User: What chemical problem does this site on the pyridoxamine 5'-phosphate oxidase putative domain-containing protein from Chloroflexota pose for a nanobody?

Target: MLNRLRERLTDLLAHQNVCIFSANEPGGASGGGVWAVPVRYHSHGLAVDCLVPRWADASFYLEQNPQVLLIIRSSDGVPLRWLQYRGRAHILPAPDWPELLPKEDAQTPPETRYLAVRIQPTRIDLIDEAKGWGVLESLEF

Starting nanobody: DVQLQESGGGLVQAGGSLRLSCAASGSTSSIFARGWWRQAPGKEREFVARIDIAGSTLLADSVKGRFTISIDSAENTLALQMNRLKPEDTAVYYCFAYEYDEYWGQGTQVTVSS

A model of the two together, with the target as the first chain:
């Protein structure tokens, strides 16, 4: 049932805190590339807030194309489970930094080091290695 | 865990040069990016430069053309070559390394006299 899949995805997102954040790099005639950086995230239901380092220069890529892919791997599963989390990125103008970075260093304000980027999902695929080759469980929005 | 130690700071006349180094030890195989931030007295820490595992570099506009970031072939030593130094470059310079979290060194003082 889709409600069971939604609950499973919500629970899986809440039990992980790192992902590979990837975005489209504008590339002209070559069809562009994929820009990617490892980040921490926090989930809110099926939406996530990613802490993207400012030195990764992500705002340029996201202004060009807000569509992103997150790769989220379960760290506690055997066999391993993976999410392919597709969504649209929105830079938060006033993030709740104490929620996102509870152990922040007072000498380095988090807004000077990070962009807080909310991802609204468009499609989440669950890939479970135990279910065999080529099987996806998908939730579309 | 990654431990970072800066060196090479000191006092230099305006127009001079310094080379900062940062030695990394511990679990360094997963580092995605390394770089430098600086903090002048009474100011917020600001980004200076970074280099990622693919060798791609980014420098702050205020140091572009004057500073160069590099990794030694030993891969555990990060360097910042600082040329044409100005009094405005006076700061504590912090080395950082990034995997999913930031690791910071203790900082090294750079003082540029006029």
């Amino acid at each position: 049932m889709l409600n069971r899949l939604r609950e499973r995805l919500t629970d899986l997102l809440a039990h992980q805190n790192v992902c590979i954040f990837s975005a489209n790099e504008p590339g002209g005639a070559s069809g562009g590339g994929v820009w990617a950086v490892p980040v921490r995230y926090h989930s809110h239901g099926l939406a996530v807030d990613c802490l993207v380092p400012r030195w990764a220069d992500a705002s340029f890529y996201l202004e060009q194309n807000p569509q992103v892919l997150l790769i989220i791997r379960s760290s506690d599963g055997v066999p391993l489970r993976w999410l392919q989390y597709r969504g649209r990125a929105h830079i938060l103008p006033a993030p709740d930094w104490p929620e996102l970075l509870p152990k922040e260093d007072a000498q380095t304000p988090p807004e000077t080091r990070y962009l807080a980027v909310r991802i609204q999902p468009t499609r989440i695929d669950l890939i479970d290695e135990a279910k065999g080759w080529g099987v996806l469980e998908s939730l579309e929005f | 865990d990654v431990q970072l130690q800066e060196s090479g700071g000191g006092l230099v006349q305006a127009g001079g040069s310094l080379r900062l180094s940062c030695a990394a030890s511990g679990s360094t195989s997963s580092i995605f990016a390394r770089g430098w931030w600086r903090q002048a007295p009474g100011k917020e820490r600001e980004f200076v430069a970074r280099i990622d595992i693919a060798g791609s570099t980014l420098l702050a506009d205020s140091v572009k053309g004057r500073f160069t970031i590099s990794i030694d072939s030993a891969e555990n030593t990060l360097a910042l070559q600082m040329n044409r130094l100005k009094p405005e470059d006076t700061a504590v310079y912090y080395c950082f390394a990034y995997e999913y979290d930031e690791y910071w060194g203790q900082g090294t003082q750079v003082t540029v006299s006029s």

Advisor: The binder has to cover nonpolar surface while accommodating the charges around it. The target presents Val18, Pro38 and Val39 on strands and Trp55 on a helix, alongside Arg40, Asp57 and Arg113. Numbering runs sequentially along each chain, not by an antibody scheme. Every structure and effect here comes from a model's computed view of the interface, not from measurement.

User: Take the starting nanobody as the template. How do Y100F and E102D affect the thermodynamic favourability of binding?

Advisor: It is predicted to go down, so the template stays. In CDR3, Phe100 keeps the tyrosine's contacts with target Val18, Pro38 and Val39. Asp102 retains the salt bridge to target Arg113 and the hydrogen bond to Tyr114, but no longer packs against that tyrosine. Its shorter reach may matter, though this round cannot separate the mutations.

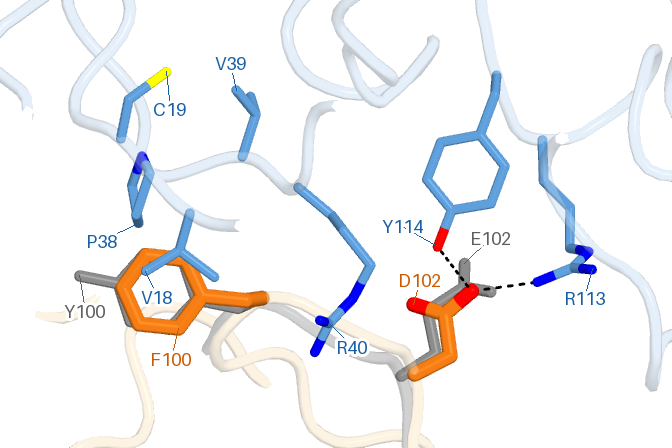
Y100F and E102D, with old side chains gray, new ones orange, and target residues including Val18, Arg113 and Tyr114 blue. Throughout, dashed lines are the polar contacts of just the one model drawn; the text counts only contacts that most of the models share.

User: Classify the effect of E99S with D101G on affinity: enhancing, neutral or detrimental?

Advisor: Detrimental, as modelled. In the template's CDR3, Glu99 only grazes target Pro38, while Asp101 forms a salt bridge with target Arg40. The variant cannot be placed reliably, so its contacts are unknown. Glycine removes a side chain and may loosen the loop, but either mutation could be responsible.

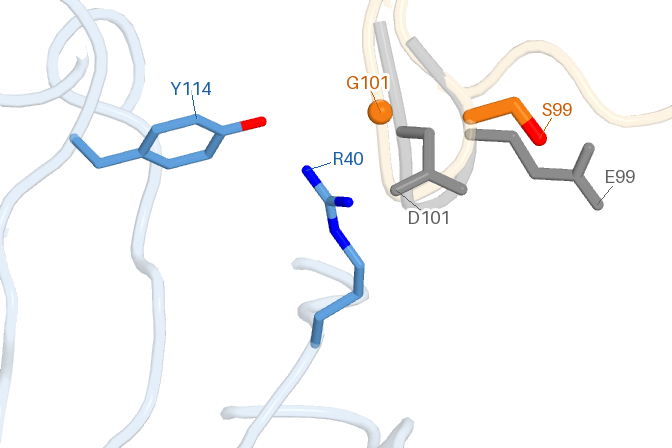
E99S and D101G with target Arg40 and Tyr114.

User: In deciding what to keep, should we expect the Y98R, Y100K variant to bind worse than the template?

Advisor: Yes, it is expected to bind far worse. Binder Tyr98 hydrogen-bonds to the backbone of target Pro38 and rests against Pro38, Pro53 and Trp55, while binder Tyr100 covers the nonpolar strand patch. No dependable pose emerges for the variant. Two positive charges are probably poor substitutes for rings on such surfaces.

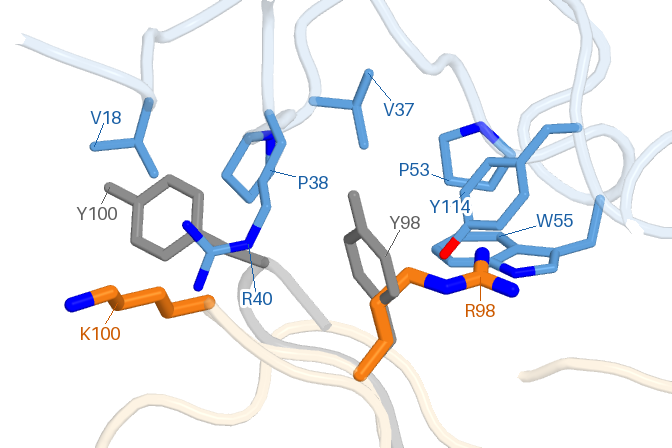
Y98R and Y100K laid onto the template's pose, with target Val18, Pro38, Pro53 and Trp55.

User: What's the likely effect of F32G with Y98M?

Advisor: A large predicted loss in binding. Phe32, in CDR1, lies against target Val37, Pro38 and Trp55. Glycine deletes that ring, and Met98 has neither the ring nor the hydroxyl of tyrosine. The variant's placement is uncertain, plausibly because the two mutations together uncover much of this patch.

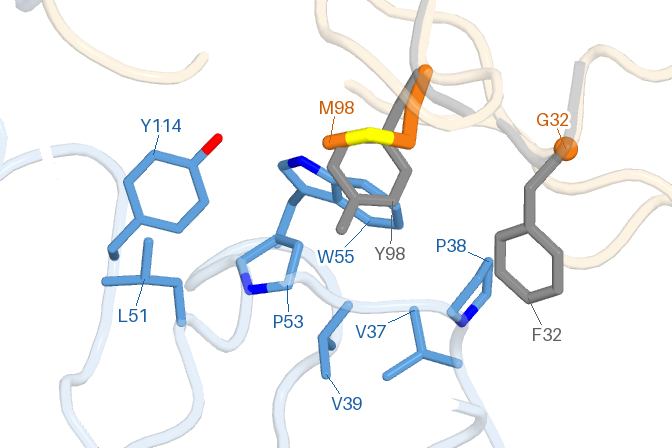
F32G and Y98M laid onto the template's pose, with target Val37, Pro38, Pro53 and Trp55.

User: What happens to the favourability of binding with F32V and R50W?

Advisor: It drops sharply in the prediction. Binder Phe32 and Arg50, in CDR2, both touch target Trp55 in the template, whereas the variant has no trustworthy pose. Valine may be too short, or the new tryptophan too bulky, or both.

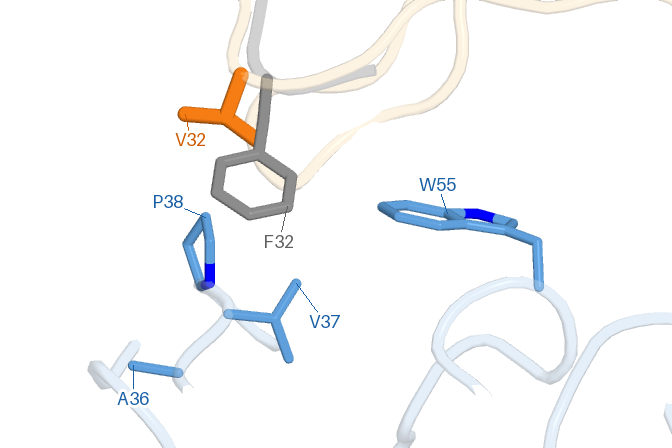
F32V with target Ala36, Val37, Pro38 and Trp55.

User: Is L58D enhancing, neutral or detrimental for affinity?

Advisor: Strongly detrimental, by prediction. Leu58, in CDR2, only brushes target Trp55, so lost packing seems an insufficient reason. Target Asp57 is nearby and could repel a new carboxylate, although the variant's position is too uncertain to show this.

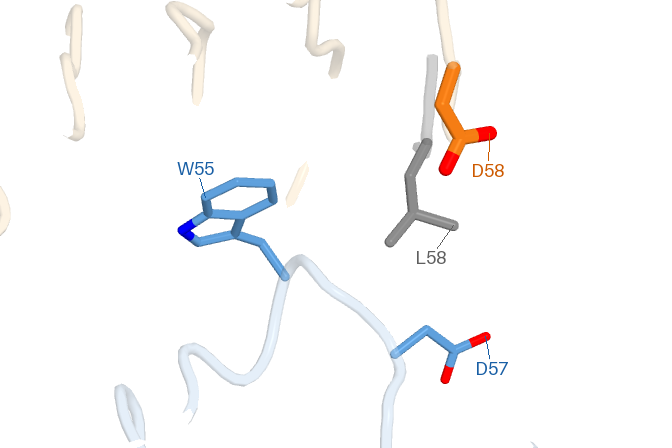
L58D with target Trp55 and Asp57.

User: Should the E99D, E102D variant bind worse than the template?

Advisor: No, it is expected to bind about the same, and the template stays. Binder Asp99 gives up a marginal contact with target Pro38. Asp102 keeps its salt bridge to target Arg113 but loses Tyr114. Binder Tyr98 and Asp101 also stop packing against target Pro38 and Arg40, respectively. The contacts do not explain why these losses are tolerated, though both mutations preserve charge.

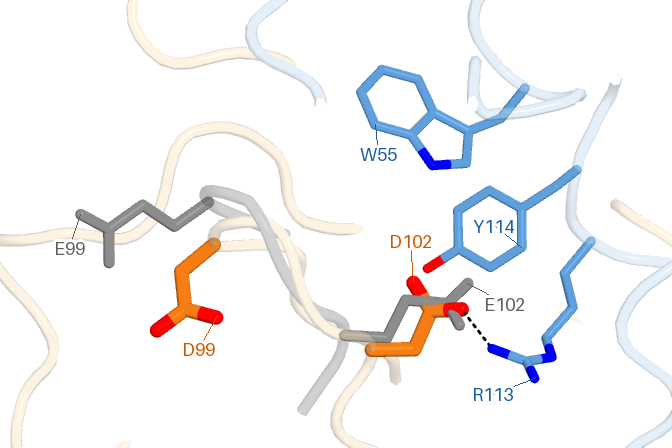
E99D and E102D with target Trp55, Arg113 and Tyr114.

User: What's the likely effect of L58K with E99F?

Advisor: A predicted gain in binding, and this variant becomes the template. Both positions previously made only glancing contact. Now binder Lys58 forms a salt bridge with target Asp57, and Phe99 settles against target Pro38. Framework Arg45 also gains a hydrogen bond to target Gln107. Charge pairing at 58 would fit the L58D result, but the gain belongs to the two mutations jointly.

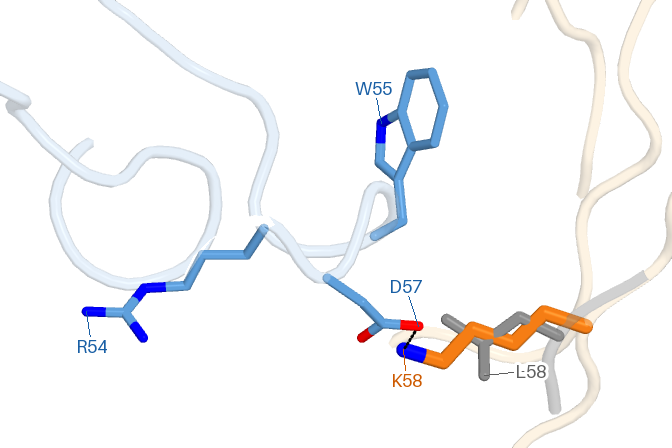
L58K with target Arg54, Trp55 and Asp57.

User: How does Y100W affect the favourability of binding?

Advisor: It is computed to go down. In this template, binder Tyr100 touches target Ile20 as well as Val18, Pro38 and Val39. Tryptophan trades Ile20 for target Arg40, and binder Arg45 loses its hydrogen bond. The larger ring seems to fit the nonpolar patch less well.

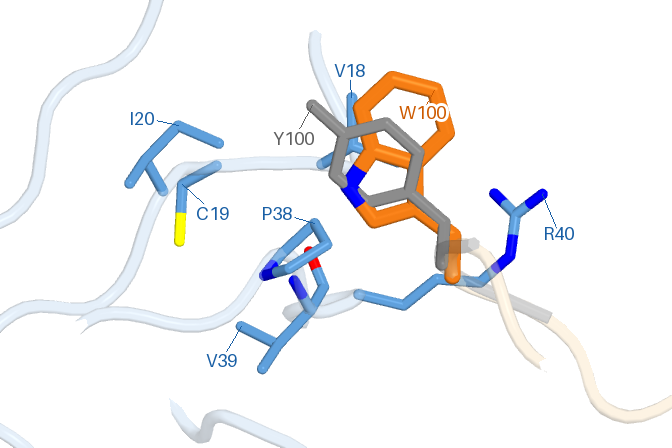
Y100W with target Val18, Ile20, Pro38 and Arg40.

User: How would you classify F32Y with Y100K: enhancing, neutral or detrimental?

Advisor: Detrimental to predicted affinity. Binder Tyr32 keeps the old ring's contacts and adds a hydrogen bond to the backbone of target Ala36. Lys100, however, loses target Ile20, Pro38 and Val39 and brings its positive charge near Arg40. Binder Tyr98 also stops packing against target Pro38. The lysine is the likelier cause, though it is not isolated here.

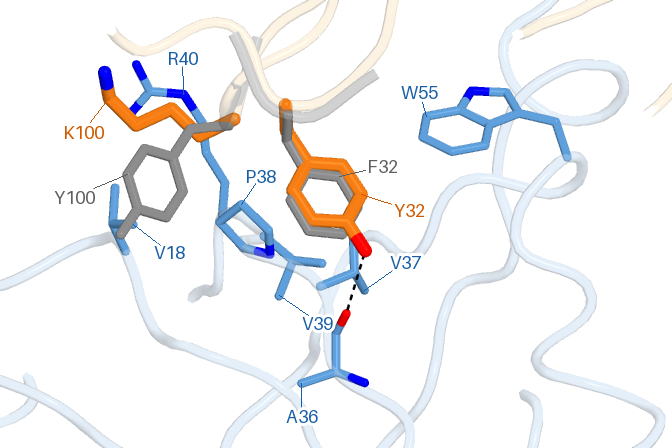
F32Y and Y100K with target Val18, Ala36, Pro38 and Arg40.

User: Should the E102I variant bind worse than the template?

Advisor: Yes, far worse, according to the prediction. Binder Glu102 lies against target Arg113 and Tyr114, making a salt bridge to the first and a hydrogen bond to the second. An isoleucine side chain can make neither bond, and the variant finds no reliable pose. This suggests that the carboxylate is an important anchor.

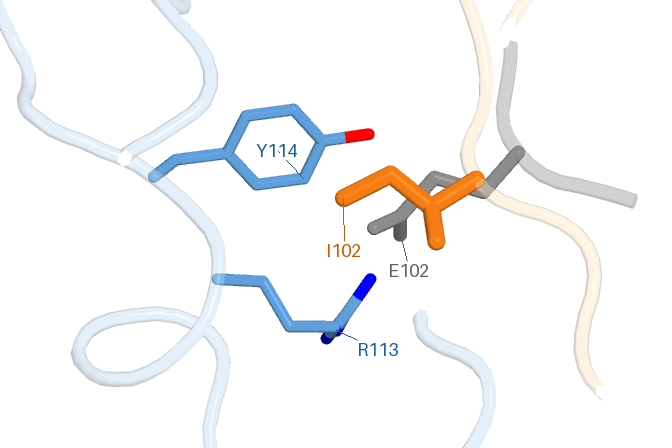
E102I with target Arg113 and Tyr114.

User: What's the likely effect of Y98F with D101E?

Advisor: A modelled loss in binding. Binder Phe98 still meets target Pro38, Pro53 and Trp55 but, lacking a hydroxyl, loses the hydrogen bond to the Pro38 backbone. Glu101 preserves the salt bridge to target Arg40, while binder Glu102 loses its packing against target Arg113. The missing hydrogen bond is a plausible cause, but the longer acid may contribute.

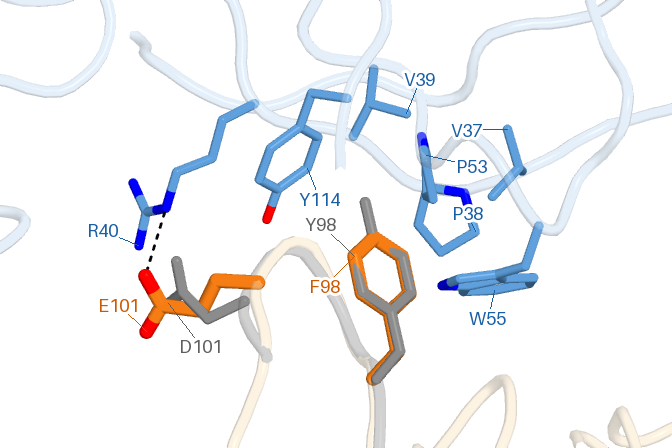
Y98F and D101E with target Pro38, Arg40, Pro53 and Trp55.

User: How does the favourability of binding respond to R50A with F96L?

Advisor: It is predicted to fall. In the template, Arg50 rests on target Trp55 and hydrogen-bonds to its backbone, while Phe96 of CDR3 presses on the same residue. Ala50 makes no lasting contact, Leu96 hardly reaches it, and binder Arg45 loses its hydrogen bond. Together the smaller side chains probably leave Trp55 less well enclosed.

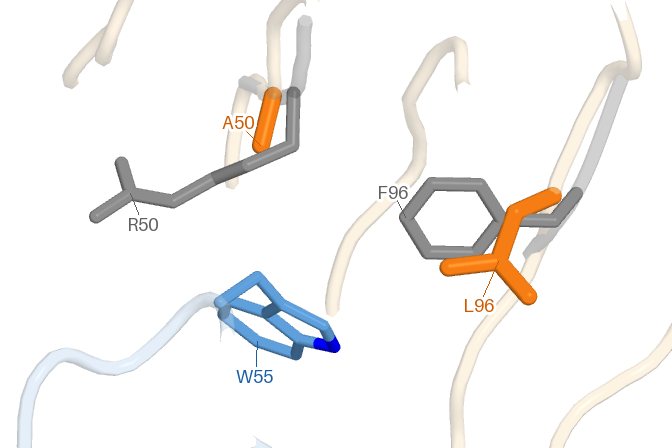
R50A and F96L with target Trp55.

User: Classify F99Q: enhancing, neutral or detrimental?

Advisor: Strongly detrimental to computed affinity. Binder Phe99 covers target Pro38, whereas glutamine holds no consistent contact, and the hydrogen bond from binder Arg45 disappears. Aromatic faces pair well with proline rings, and this single mutation suggests that the ring matters in this template.

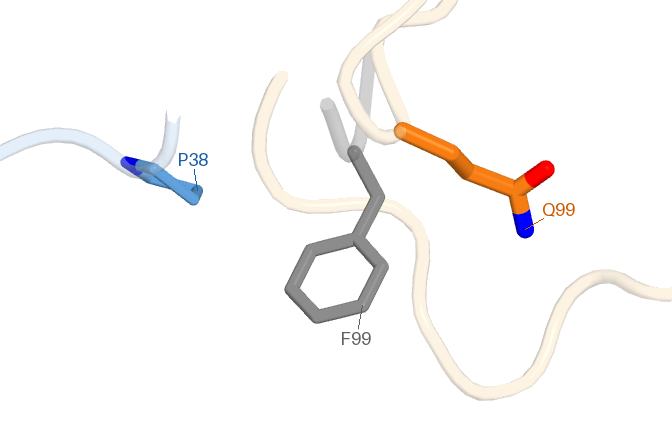
F99Q with target Pro38.

User: Should the D101R variant bind worse than the template?

Advisor: No, it is predicted to bind better, and it becomes the template. The salt bridge from binder Asp101 to target Arg40 gives way to two arginines packed together despite their like charges. The backbone of binder Tyr100 gains a hydrogen bond to Arg40, while binder Phe32 loses contact with target Trp55 and binder Arg45 loses its bond to target Gln107. Arginines can stack, and the backbone bond may compensate, but the contacts do not fully explain the gain.

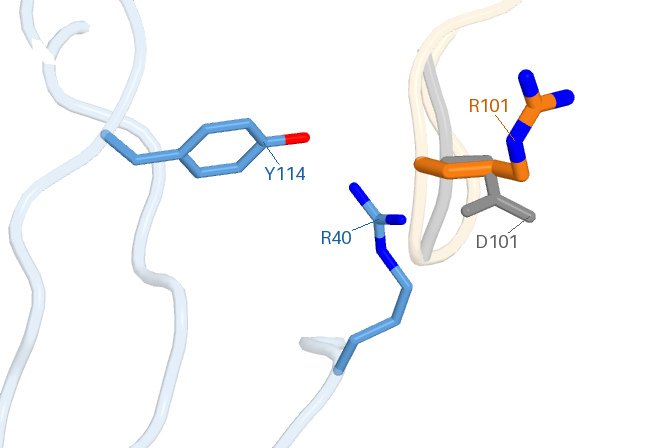
D101R with target Arg40 and Tyr114.

User: What's the likely effect of I53N with Y100F?

Advisor: A predicted gain, so both mutations enter the template. Binder position 53, in CDR2, has no persistent target contact before or after. Phe100 keeps all the tyrosine's contacts, and binder Phe32 regains target Trp55. Dropping the hydroxyl may suit the nonpolar patch, but Y100F also appears in the losing pair with E102D, so its own contribution is unresolved.

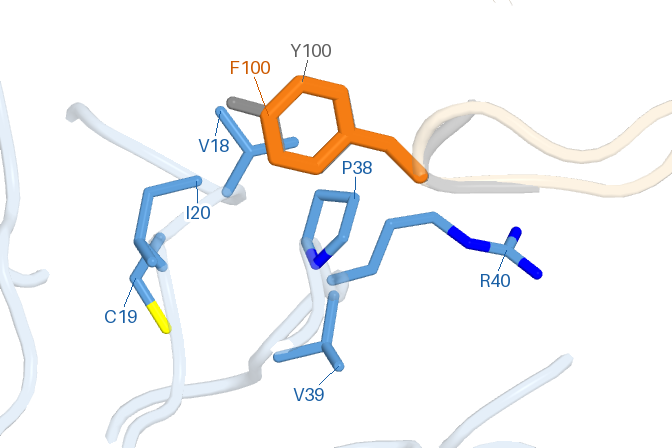
Y100F with target Val18, Ile20, Pro38 and Val39.

User: How do F32L and F100M affect the favourability of binding?

Advisor: It falls steeply, as modelled. Binder Leu32 loses target Val37, and Met100 loses target Ile20, Val39 and the backbone hydrogen bond to Arg40. Elsewhere, binder Phe47 leaves target Trp55, Tyr98 stops packing against target Pro38, and Glu102 loses its hydrogen bond to target Tyr114. New contacts from binder Trp37 to target Thr112 and binder Arg50 to target Asp57 do not compensate. Being hydrophobic is apparently not enough, and ring shape may matter at one or both positions.

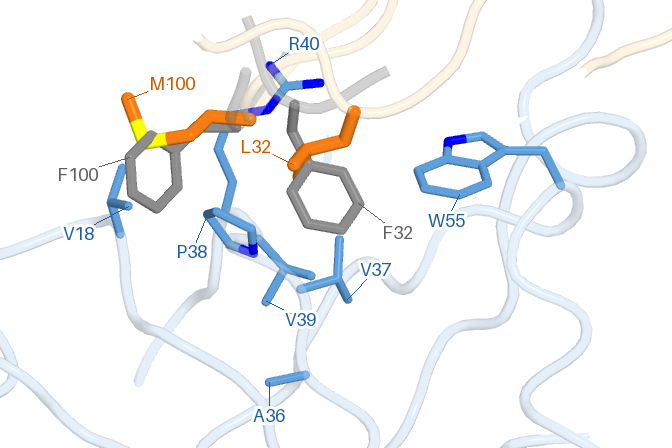
F32L and F100M with target Val18, Val37, Pro38 and Trp55.

User: Is F100W enhancing, neutral or detrimental?

Advisor: Detrimental to predicted affinity, so the template stays. Binder Trp100 keeps the backbone hydrogen bond but exchanges packing against target Ile20 for Arg40. This echoes Y100W and suggests that a single ring fits better.

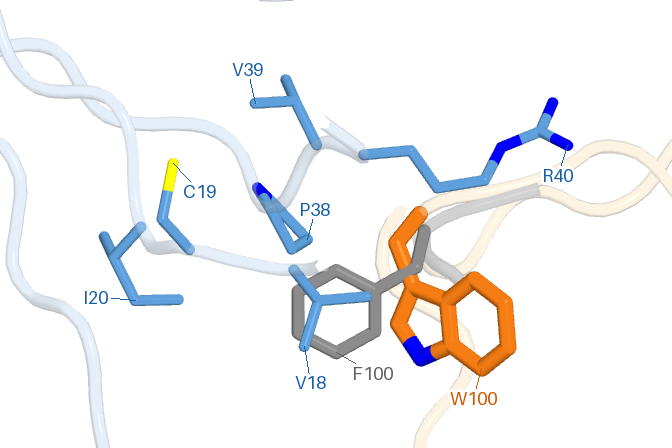
F100W with target Val18, Ile20, Val39 and Arg40.

User: Which design is best overall, and what does this target want from a binder?

Advisor: The best carries I53N, L58K, E99F, Y100F and D101R. It has a confidently modelled interface and is predicted to bind far better than the start.

Final nanobody: DVQLQESGGGLVQAGGSLRLSCAASGSTSSIFARGWWRQAPGKEREFVARIDNAGSTKLADSVKGRFTISIDSAENTLALQMNRLKPEDTAVYYCFAYFFREYWGQGTQVTVSS

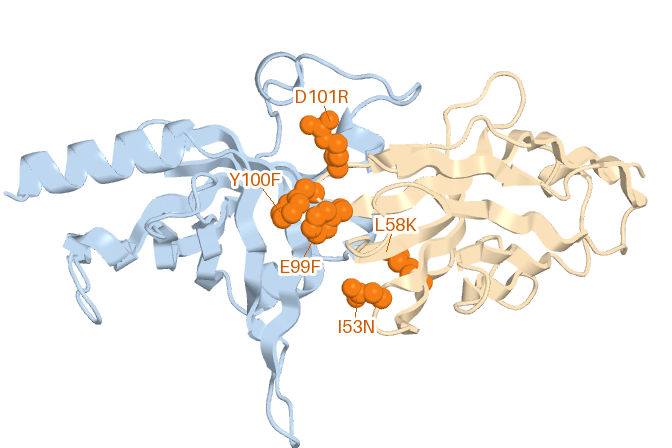
The final complex, with the target pale blue, the binder pale orange and side chains that differ from the start as orange spheres.

The predictions favor aromatic rings around target Pro38: binder Phe32, Tyr98 with its hydrogen bond to the backbone, Phe99, and a single ring at 100 that reaches target Ile20. They also favor enclosing target Trp55 with binder Phe47, Arg50 and Phe96. Among the binder's charged residues, they prefer an acid at 102 facing target Arg113, lysine at 58 facing target Asp57, and arginine over aspartate at 101, despite the neighbouring target Arg40.

They disfavor aspartate at binder position 58, glutamine in place of Phe99, tryptophan at 100 and isoleucine at 102. Variants with lysine or methionine at 100, a replacement for Tyr98, or smaller side chains at 32, 50 or 96 also fare worse, though that evidence comes only from paired mutations.